Scientist: The target is a RimJ/RimL family protein N-acetyltransferase from Robiginitomaculaceae: MREIIETENLVLRQLKDKDAMALSKYGSNFDIARMTGSFPHPFPLISAEFKIMHLRSMHERGLAYPYAITENGSDEMIGIMDLCRKSDEDTLEIGYWIAEPAWGKGYASEAGQAILAEADASLKPKKVIAGAFTDNPASHRVLEKMGFMPTGKTEMYFSMARMEKADSALFEREAVSIMNGG

The starting nanobody, numbered sequentially along its chain, is: QVQLVESGGSLVQPGGSLRLSCAASGRTDSLFYMGWFRQAPGKEREFVAAIDLLDGIANYADSAKGRFTLSRDNTKNTVYLQMNSLKPDDTAVYYCAAAQSFWHIGSRSRYDYWGQGTQVTVSS

Co-folded model of the target and the binder:
């Protein structure tokens, strides 16, 4: 995976320790927290610092590929998109968030398409999976724009912010077929 | 890879107490969370409690708050669920689970590893 991925409107870069401030600030938005499986509410700075350090450590070990999302001309992180290796190692799981001030600009799908193209070229996963809460239609649309297809399956997920189970629709994206051009 | 081994499930009387243990082995330094789920006969598996392995903060389902305490051994990759004031409704197979994925908007971290479960029965 390249260290920097440039798109039309975004720069996707490696996480930095300072990004914990943006994670704590923007991740404390309850609408973001309620739709993730792992964000505490509120999101304390010390917790964000631990998460950033751990994600960077996982990247060094080849277990995850997190990118800070920034707008062109800015180094302020406005989101993270991560590819995490699953226990079978040939499968990656994608997760992301976008800061509320940056919503409605198509950034999640723009970043996702670029990151997945890079993963297809450098990691060559057999499959990428994702989940989205059944009550989160915006994320369903983003995943479909990124080439994911619903599997028709749901499963129970724990939401840290909601402190309750919620149903998540499962999505898959298969390896890019070289026969697609035929 | 991560392996999870539960222990401590037993038959107890209503109002009694029980402590469950879950030991994690393998690549445990990749984990963000460990926790407990339970499944009663004919019901879906439901969340009970989880602890953030990085900052030590535990979170509880409403059914567990005030009665159950989740803790972690700082020198081991072991978590404990102390269950007090047990009720017949707490009867279930209790599963330890661990997650190595942190987060994603619109997609949940699924718990990546599961134990085989330990039976808790609350009956007089």
């Amino acid at each position: 995976m390249r260290e920097i991925i440039e798109t039309e409107n975004l720069v996707l870069r490696q996480l930095k320790d300072k990004d914990a401030m943006a994670l704590s600030k923007y991740g404390s938005n309850f609408d973001i927290a309620r739709m993730t499986g792992s964000f505490p509410h509120p999101f304390p700075l010390i917790s964000a610092e631990f998460k950033i350090m751990h994600l960077r450590s996982m990247h060094e070990r080849g277990l995850a590929y997190p990118y800070a999302i920034t707008e062109n001309g800015s180094d302020e992180m406005i989101g993270i998109m991560d590819l995490c290796r699953k226990s079978d190692e040939d499968t990656l799981e994608i997760g992301y968030w976008i800061a509320e001030p940056a919503w409605g600009k198509g950034y999640a799908s723009e970043a996702g398409q670029a990151i997945l193209a890079e993963a297809d070229a450098s990691l060559k996963p057999k499959k990428v999976i994702a989940g989205a809460f059944t009550d989160n239609p915006a994320s369903h649309r983003v995943l479909e724009k990124m080439g994911f297809m619903p599997t028709g399956k749901t499963e129970m997920y724990f939401s840290m912010a909601r402190m309750e189970k919620a149903d998540s629709a499962l999505f898959e994206r298969e390896a890019v077929s070289i026969m697609n051009g035929g | 890879q991560v392996q999870l081994v539960e222990s401590g499930g037993s038959l107890v009387q209503p109002g009694g107490s029980l402590r469950l243990s879950c030991a994690a082995s393998g690549r445990t330094d990749s984990l963000f969370y460990m926790g407990w789920f339970r499944q009663a006969p004919g019901k879906e598996r439901e969340f009970v409690a989880a602890i953030d392995l990085l900052d030590g903060i535990a979170n509880y389902a409403d059914s567990a708050k005030g009665r159950f305490t989740l803790s972690r051994d700082n020198t081991k990759n072991t978590v404990y669920l102390q269950m007090n004031s047990l009720k017949p409704d707490d009867t279930a197979v209790y599963y330890c689970a661990a997650a190595q994925s942190f987060w994603h908007i619109g997609s949940r971290s699924r718990y990546d590893y599961w134990g085989q479960g330990t039976q808790v029965t609350v009956s007089s």

Colleague: All the structures and binding outcomes here are computed, not measured.

Scientist: The binder's Arg110, in CDR3, rests against target Tyr157. Would you expect p.Arg110Leu to loosen its hold?

Colleague: No, the predicted hold is about the same, so the starting design stays as the reference. Leu110 lies against target Ser38 instead, apparently an even trade.

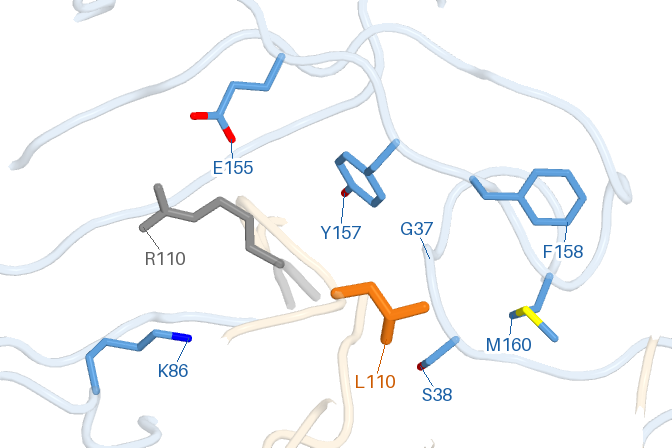
p.Arg110Leu near target Ser38 and Tyr157, with the old side chain gray, the new one orange and target residues blue. Dashes in these pictures mark polar contacts in a single prediction; the text goes by what most predictions agree on, which may be fewer bonds.

Scientist: Phe32 in CDR1 contacts target Lys51, His54 and Leu55, while Arg108 in CDR3 meets target Tyr157 and shares a backbone hydrogen bond with Gly131. True or false: p.Phe32Tyr/p.Arg108Pro boosts affinity.

Colleague: True, predicted affinity rises, and this becomes the reference. Tyr32 keeps Lys51 and His54, and Pro108 only grazes target Glu155 and Met156. The binder's Trp103 and His104 gain hydrogen bonds, so CDR3 may sit better, though neither swap can be credited alone.

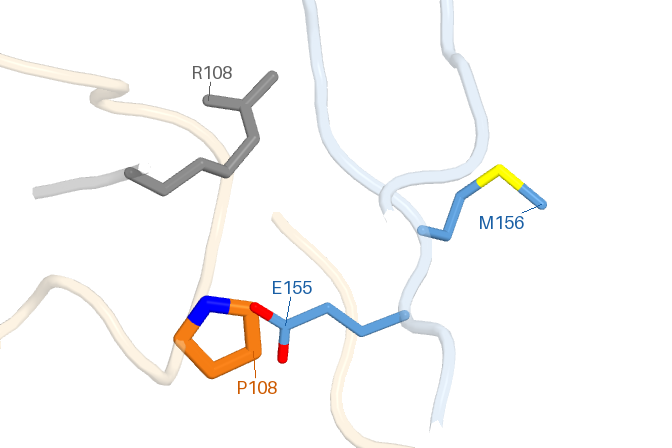
p.Arg108Pro near target Glu155 and Met156, with the old binder laid onto the new pose.

Scientist: Leu54 in CDR2 touches target Phe50 and His54; Ala99 in CDR3 has no steady partner. Would p.Leu54Phe/p.Ala99Arg bind less well than the reference?

Colleague: No, it's predicted to bind far better, and both swaps carry forward. Phe54 sits against target Phe50, and Arg99 forms a salt bridge with target Glu93, despite the positive Lys86 nearby. Aromatic packing and charge pairing could both contribute.

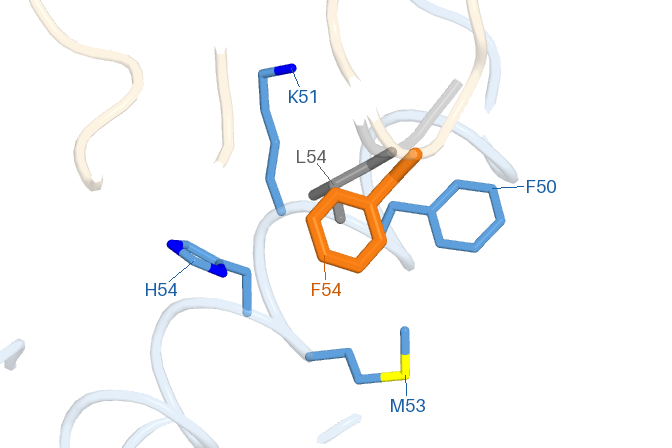
p.Leu54Phe beside target Phe50, Lys51 and His54.

Scientist: Gly106 in CDR3 just brushes the target around Tyr157 and Phe158. What's the verdict on p.Gly106Lys?

Colleague: Favourable: modelled binding improves, making this the reference. Lys106 scarcely reaches target Gly37, so its own contacts don't explain the gain. Elsewhere, CDR2 gains packing against target Pro40 and Ser47 while some framework contacts disappear.

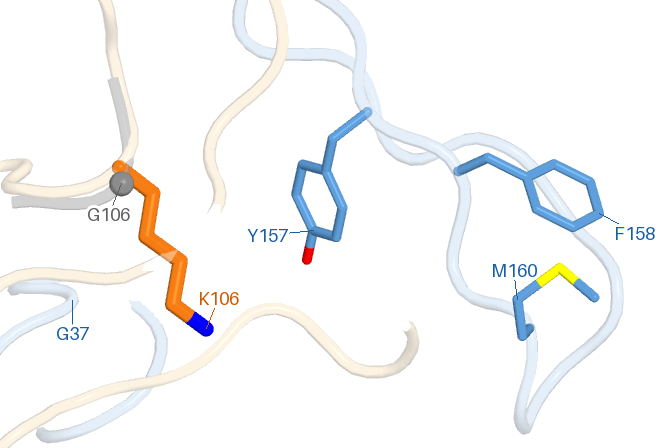
p.Gly106Lys with target Gly37, Tyr157 and Phe158.

Scientist: In CDR2, Ile57 leans on target Pro40 and Asn59 skims Ser38. Would you expect p.Ile57Ala/p.Asn59Leu to loosen the hold?

Colleague: Yes, it loosens greatly in the prediction. Leu59 meets Ser38, but Ala57 has no steady contact, and the binder's Asp55 stops packing against target Ser47. Alanine may be too short, though the leucine could also be responsible.

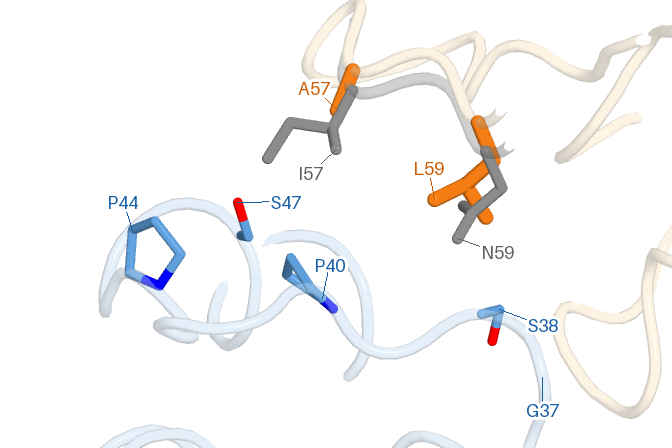
p.Ile57Ala/p.Asn59Leu near target Ser38, Pro40 and Ser47.

Scientist: In CDR3, Ile105 contacts target Ser38, and Ser107 hydrogen-bonds to target Glu155. True or false: p.Ile105Val/p.Ser107Arg raises affinity.

Colleague: False; computed affinity drops sharply, and the binder can't be placed reliably. Arginine might seem a natural partner for glutamate, but perhaps it's too bulky here, or valine too small.

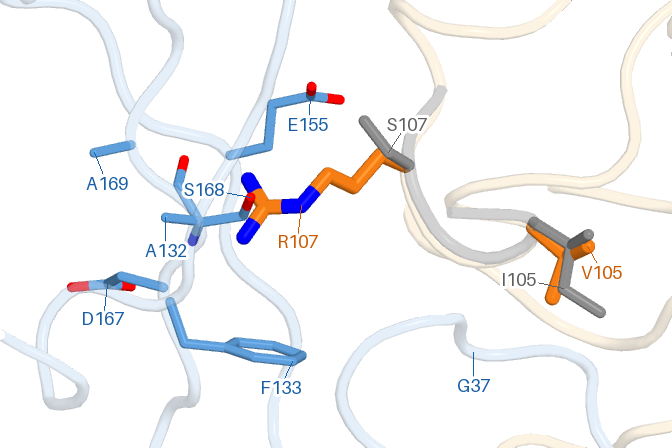
p.Ile105Val/p.Ser107Arg laid onto the earlier design's pose, near target Gly37 and Glu155.

Scientist: Arg99 pairs with target Glu93 but sits near the like-charged Lys86. Would p.Arg99Gly bind less well?

Colleague: Yes, far less well, by prediction. Gly99 makes no steady contact. As a lone swap, it suggests the salt bridge outweighs any repulsion, although glycine may also slacken the loop.

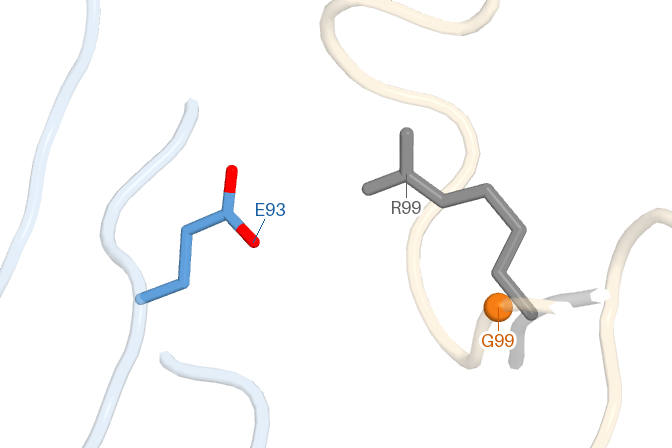
p.Arg99Gly opposite target Glu93.

Scientist: In CDR3, Phe102 nestles among target Phe39, Lys51, His54 and Leu55, and Ser109 hydrogen-bonds to target Glu155. What's the verdict on p.Phe102Glu/p.Ser109Met?

Colleague: Unfavourable, with much weaker predicted binding and no trustworthy pose. Burying a charge in a largely hydrophobic pocket is probably costly, and methionine lacks serine's hydroxyl. Either could matter.

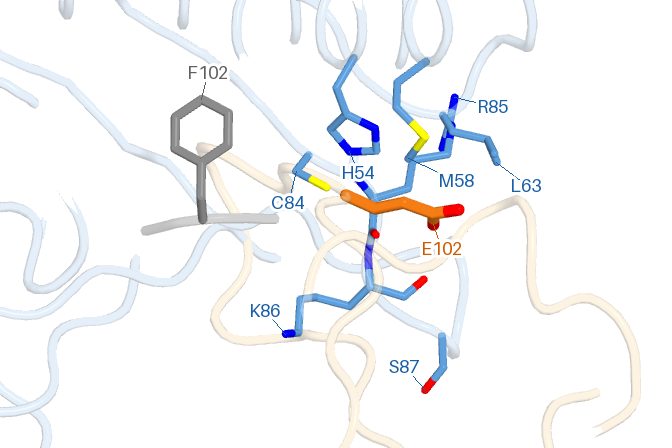
p.Phe102Glu laid onto the earlier design's pose, with target His54, Met58 and Cys84.

Scientist: Phe54 rests on target Phe50, and Pro108 on target Glu155. Would you expect restoring the original residues, p.Phe54Leu/p.Pro108Arg, to loosen the hold?

Colleague: Yes, the modelled hold is far looser, with no dependable placement. The design seems to rely on the aromatic ring, proline's rigidity, or both.

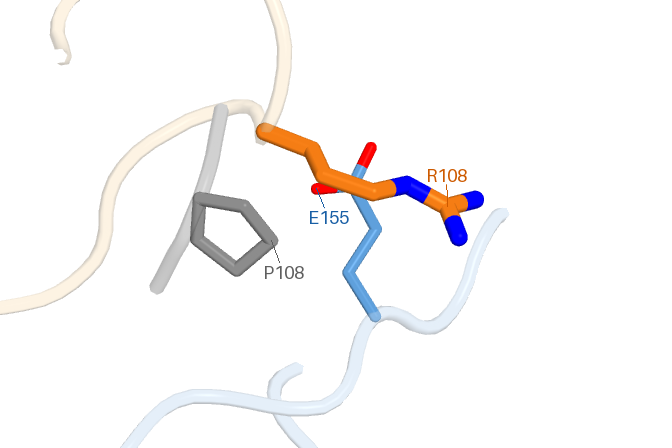
p.Pro108Arg beside target Glu155.

Scientist: Gln100 in CDR3 touches target Met58 and hydrogen-bonds with His54 and Arg85's backbone, while Pro108 still meets target Glu155. True or false: p.Gln100Leu/p.Pro108His boosts affinity.

Colleague: False; predicted affinity falls. His108 keeps the Glu155 contact, but Leu100 loses both hydrogen bonds and hardly reaches the target. The binder's Trp103 also leaves target Phe39. Losing the polar anchor or the proline could explain it.

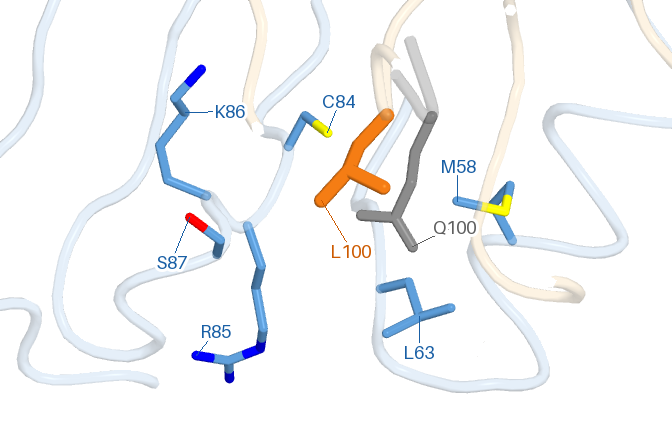
p.Gln100Leu near target Met58, Cys84 and Arg85.

Scientist: Arg27 in CDR1 has no steady contact. Arg110 now forms a salt bridge with target Glu93 and hydrogen bonds with Lys86 and Ala130. Would p.Arg27Lys/p.Arg110Leu bind less well?

Colleague: No, it's expected to bind better, and it becomes the reference. Lys27 makes no steady contact either. Leu110 keeps the backbone bond to Lys86 and packs against target Glu93 and Ile129. With Arg99 already pairing with Glu93, a hydrophobic residue may suit this spot. The same leucine swap was neutral in different surroundings, though a contribution from Lys27 remains possible.

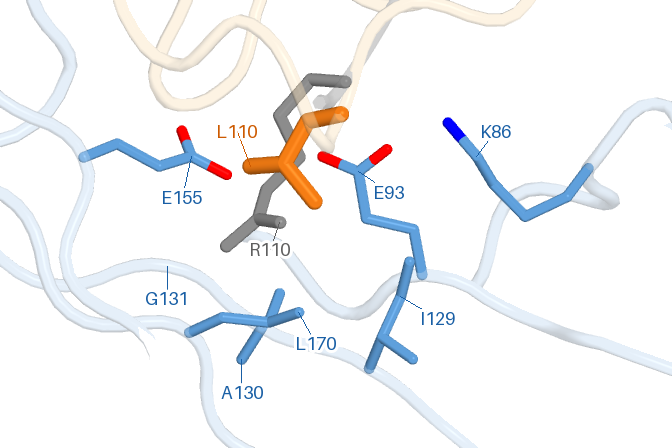
p.Arg110Leu among target Lys86, Glu93 and Ile129.

Scientist: Asn59 grazes target Gly37 and Ser38; Ser109 bonds to target Glu155 and touches Leu170. What's the verdict on p.Asn59Tyr/p.Ser109Asp?

Colleague: Unfavourable: computed binding is much weaker. Tyr59 gains hydrogen bonds to target Ser38 and Lys51, but Asp109 loses steady contact, plausibly repelled by Glu155. The binder's Tyr32 also loses contacts, so the tyrosine at 59 may be disruptive too.

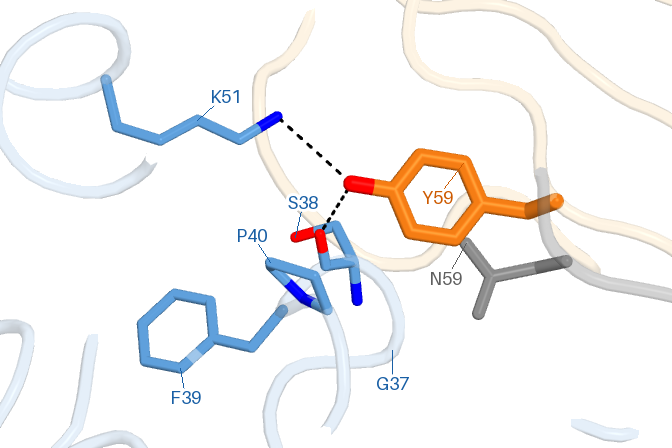
p.Asn59Tyr near target Ser38 and Lys51.

Scientist: Tyr32 contacts target Phe50, Lys51 and His54, hydrogen-bonding to Lys51's backbone, and Asn59 still just skims the surface. Would you expect p.Tyr32Phe/p.Asn59Gln to loosen the hold?

Colleague: Yes, it's predicted to loosen. The pose shifts, with Phe32 against target His54, Leu55 and Met58, and Gln59 bonding to target Ser38's backbone. The binder's Asp29 loses its salt bridge to target Arg61. Tyrosine's hydroxyl may hold CDR1 in place, but its removal isn't tested alone.

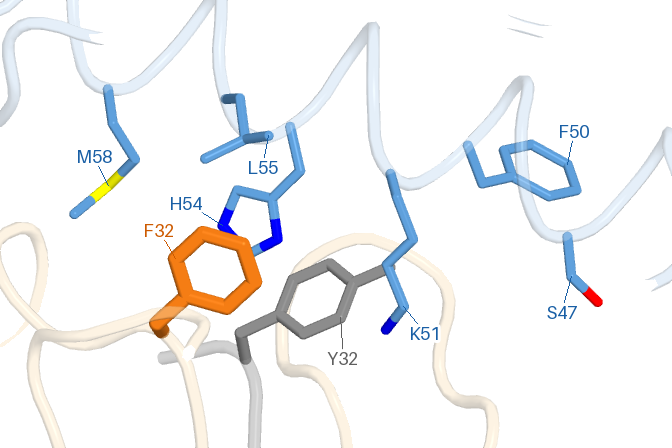
p.Tyr32Phe beside target Lys51, His54, Leu55 and Met58.

Scientist: Leu110 fits against target Glu93 and Ile129. True or false: p.Leu110Ile increases affinity.

Colleague: False; modelled affinity goes down. Ile110 keeps the backbone bond to target Lys86 but loses both packing contacts. Isoleucine branches closer to the backbone, so shape seems to matter beyond hydrophobicity.

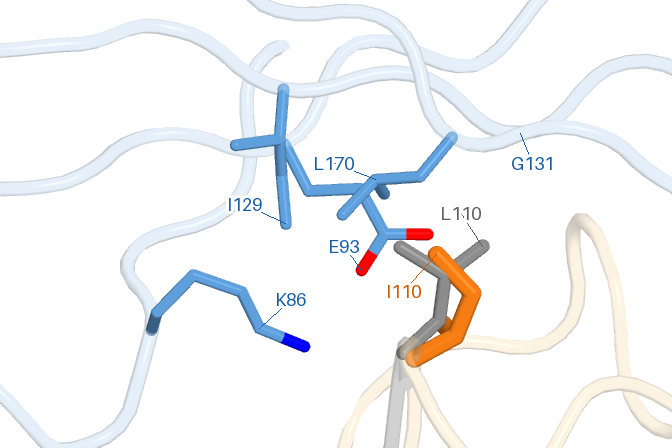
p.Leu110Ile near target Lys86, Glu93 and Ile129.

Scientist: Arg99 bridges to target Glu93, and Tyr113 in CDR3 rests on target Ser87. Would p.Arg99His/p.Tyr113Thr bind less well?

Colleague: Yes, the prediction is much weaker binding. Both new residues barely reach their partners. Histidine is shorter and mostly uncharged, so the lost salt bridge fits the glycine result, though losing Tyr113 may add to it.

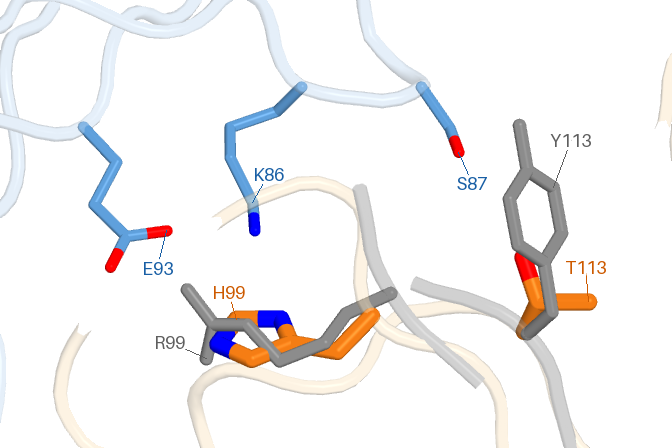
p.Arg99His/p.Tyr113Thr with target Lys86, Ser87 and Glu93.

Scientist: Tyr33 in CDR1 touches target Ser38, and Phe54 touches target Phe50. What's the verdict on p.Tyr33Arg/p.Phe54Trp?

Colleague: Unfavourable, with a large predicted loss. Trp54 adds contacts with target Met53 and His54, but Arg33 puts a positive charge near target Lys51, and the binder's Tyr32 leaves target Phe50. Repulsion, crowding or both could be at work.

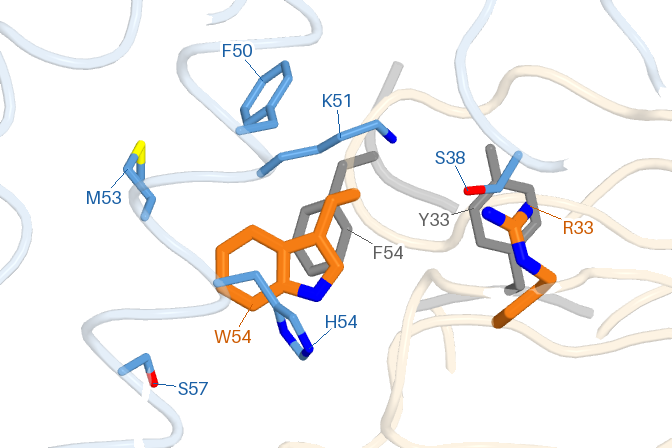
p.Tyr33Arg/p.Phe54Trp near target Ser38, Phe50, Lys51 and His54.

Scientist: Which candidate is best overall?

Colleague: The one carrying p.Arg27Lys/p.Phe32Tyr/p.Leu54Phe/p.Ala99Arg/p.Gly106Lys/p.Arg108Pro/p.Arg110Leu. It has a confidently modelled interface and is predicted to bind far better than the start: QVQLVESGGSLVQPGGSLRLSCAASGKTDSLYYMGWFRQAPGKEREFVAAIDLFDGIANYADSAKGRFTLSRDNTKNTVYLQMNSLKPDDTAVYYCAARQSFWHIKSPSLYDYWGQGTQVTVSS

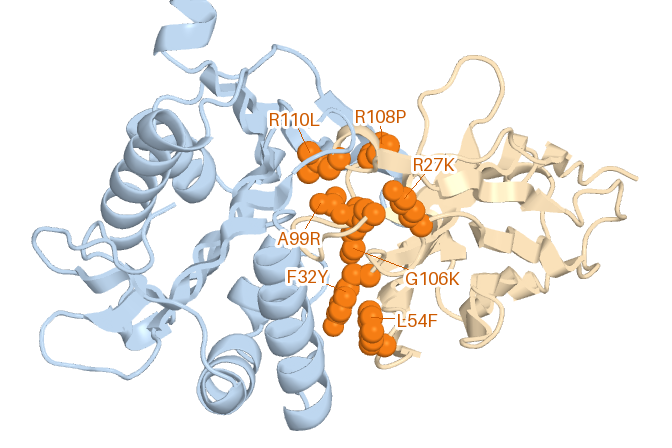
The final complex, target pale blue and binder pale orange, with side chains that differ from the start as orange spheres.

Scientist: So what does this target want from a binder?

Colleague: The predictions favor aromatics at binder positions 32, 54 and 102 against the target helix bearing Phe50, Lys51 and His54. The binder's Trp103 packs among target Phe39, Ile80 and Trp97, and its Asp29, Asp52 and Asp112 pair with target Arg61, Lys51 and Lys86, respectively, though none of these four binder residues is varied.

Single swaps support arginine at 99 facing target Glu93, leucine over isoleucine at 110, and lysine over glycine at 106. Paired swaps more tentatively favor Ile57, Gln100, Ile105, and the compact Ser107, Pro108 and Ser109 beside target Glu155.

They suggest avoiding like charges near target Lys51 or Glu155, a buried acid at binder position 102, and larger residues at 59, where added contacts never come with better predicted binding.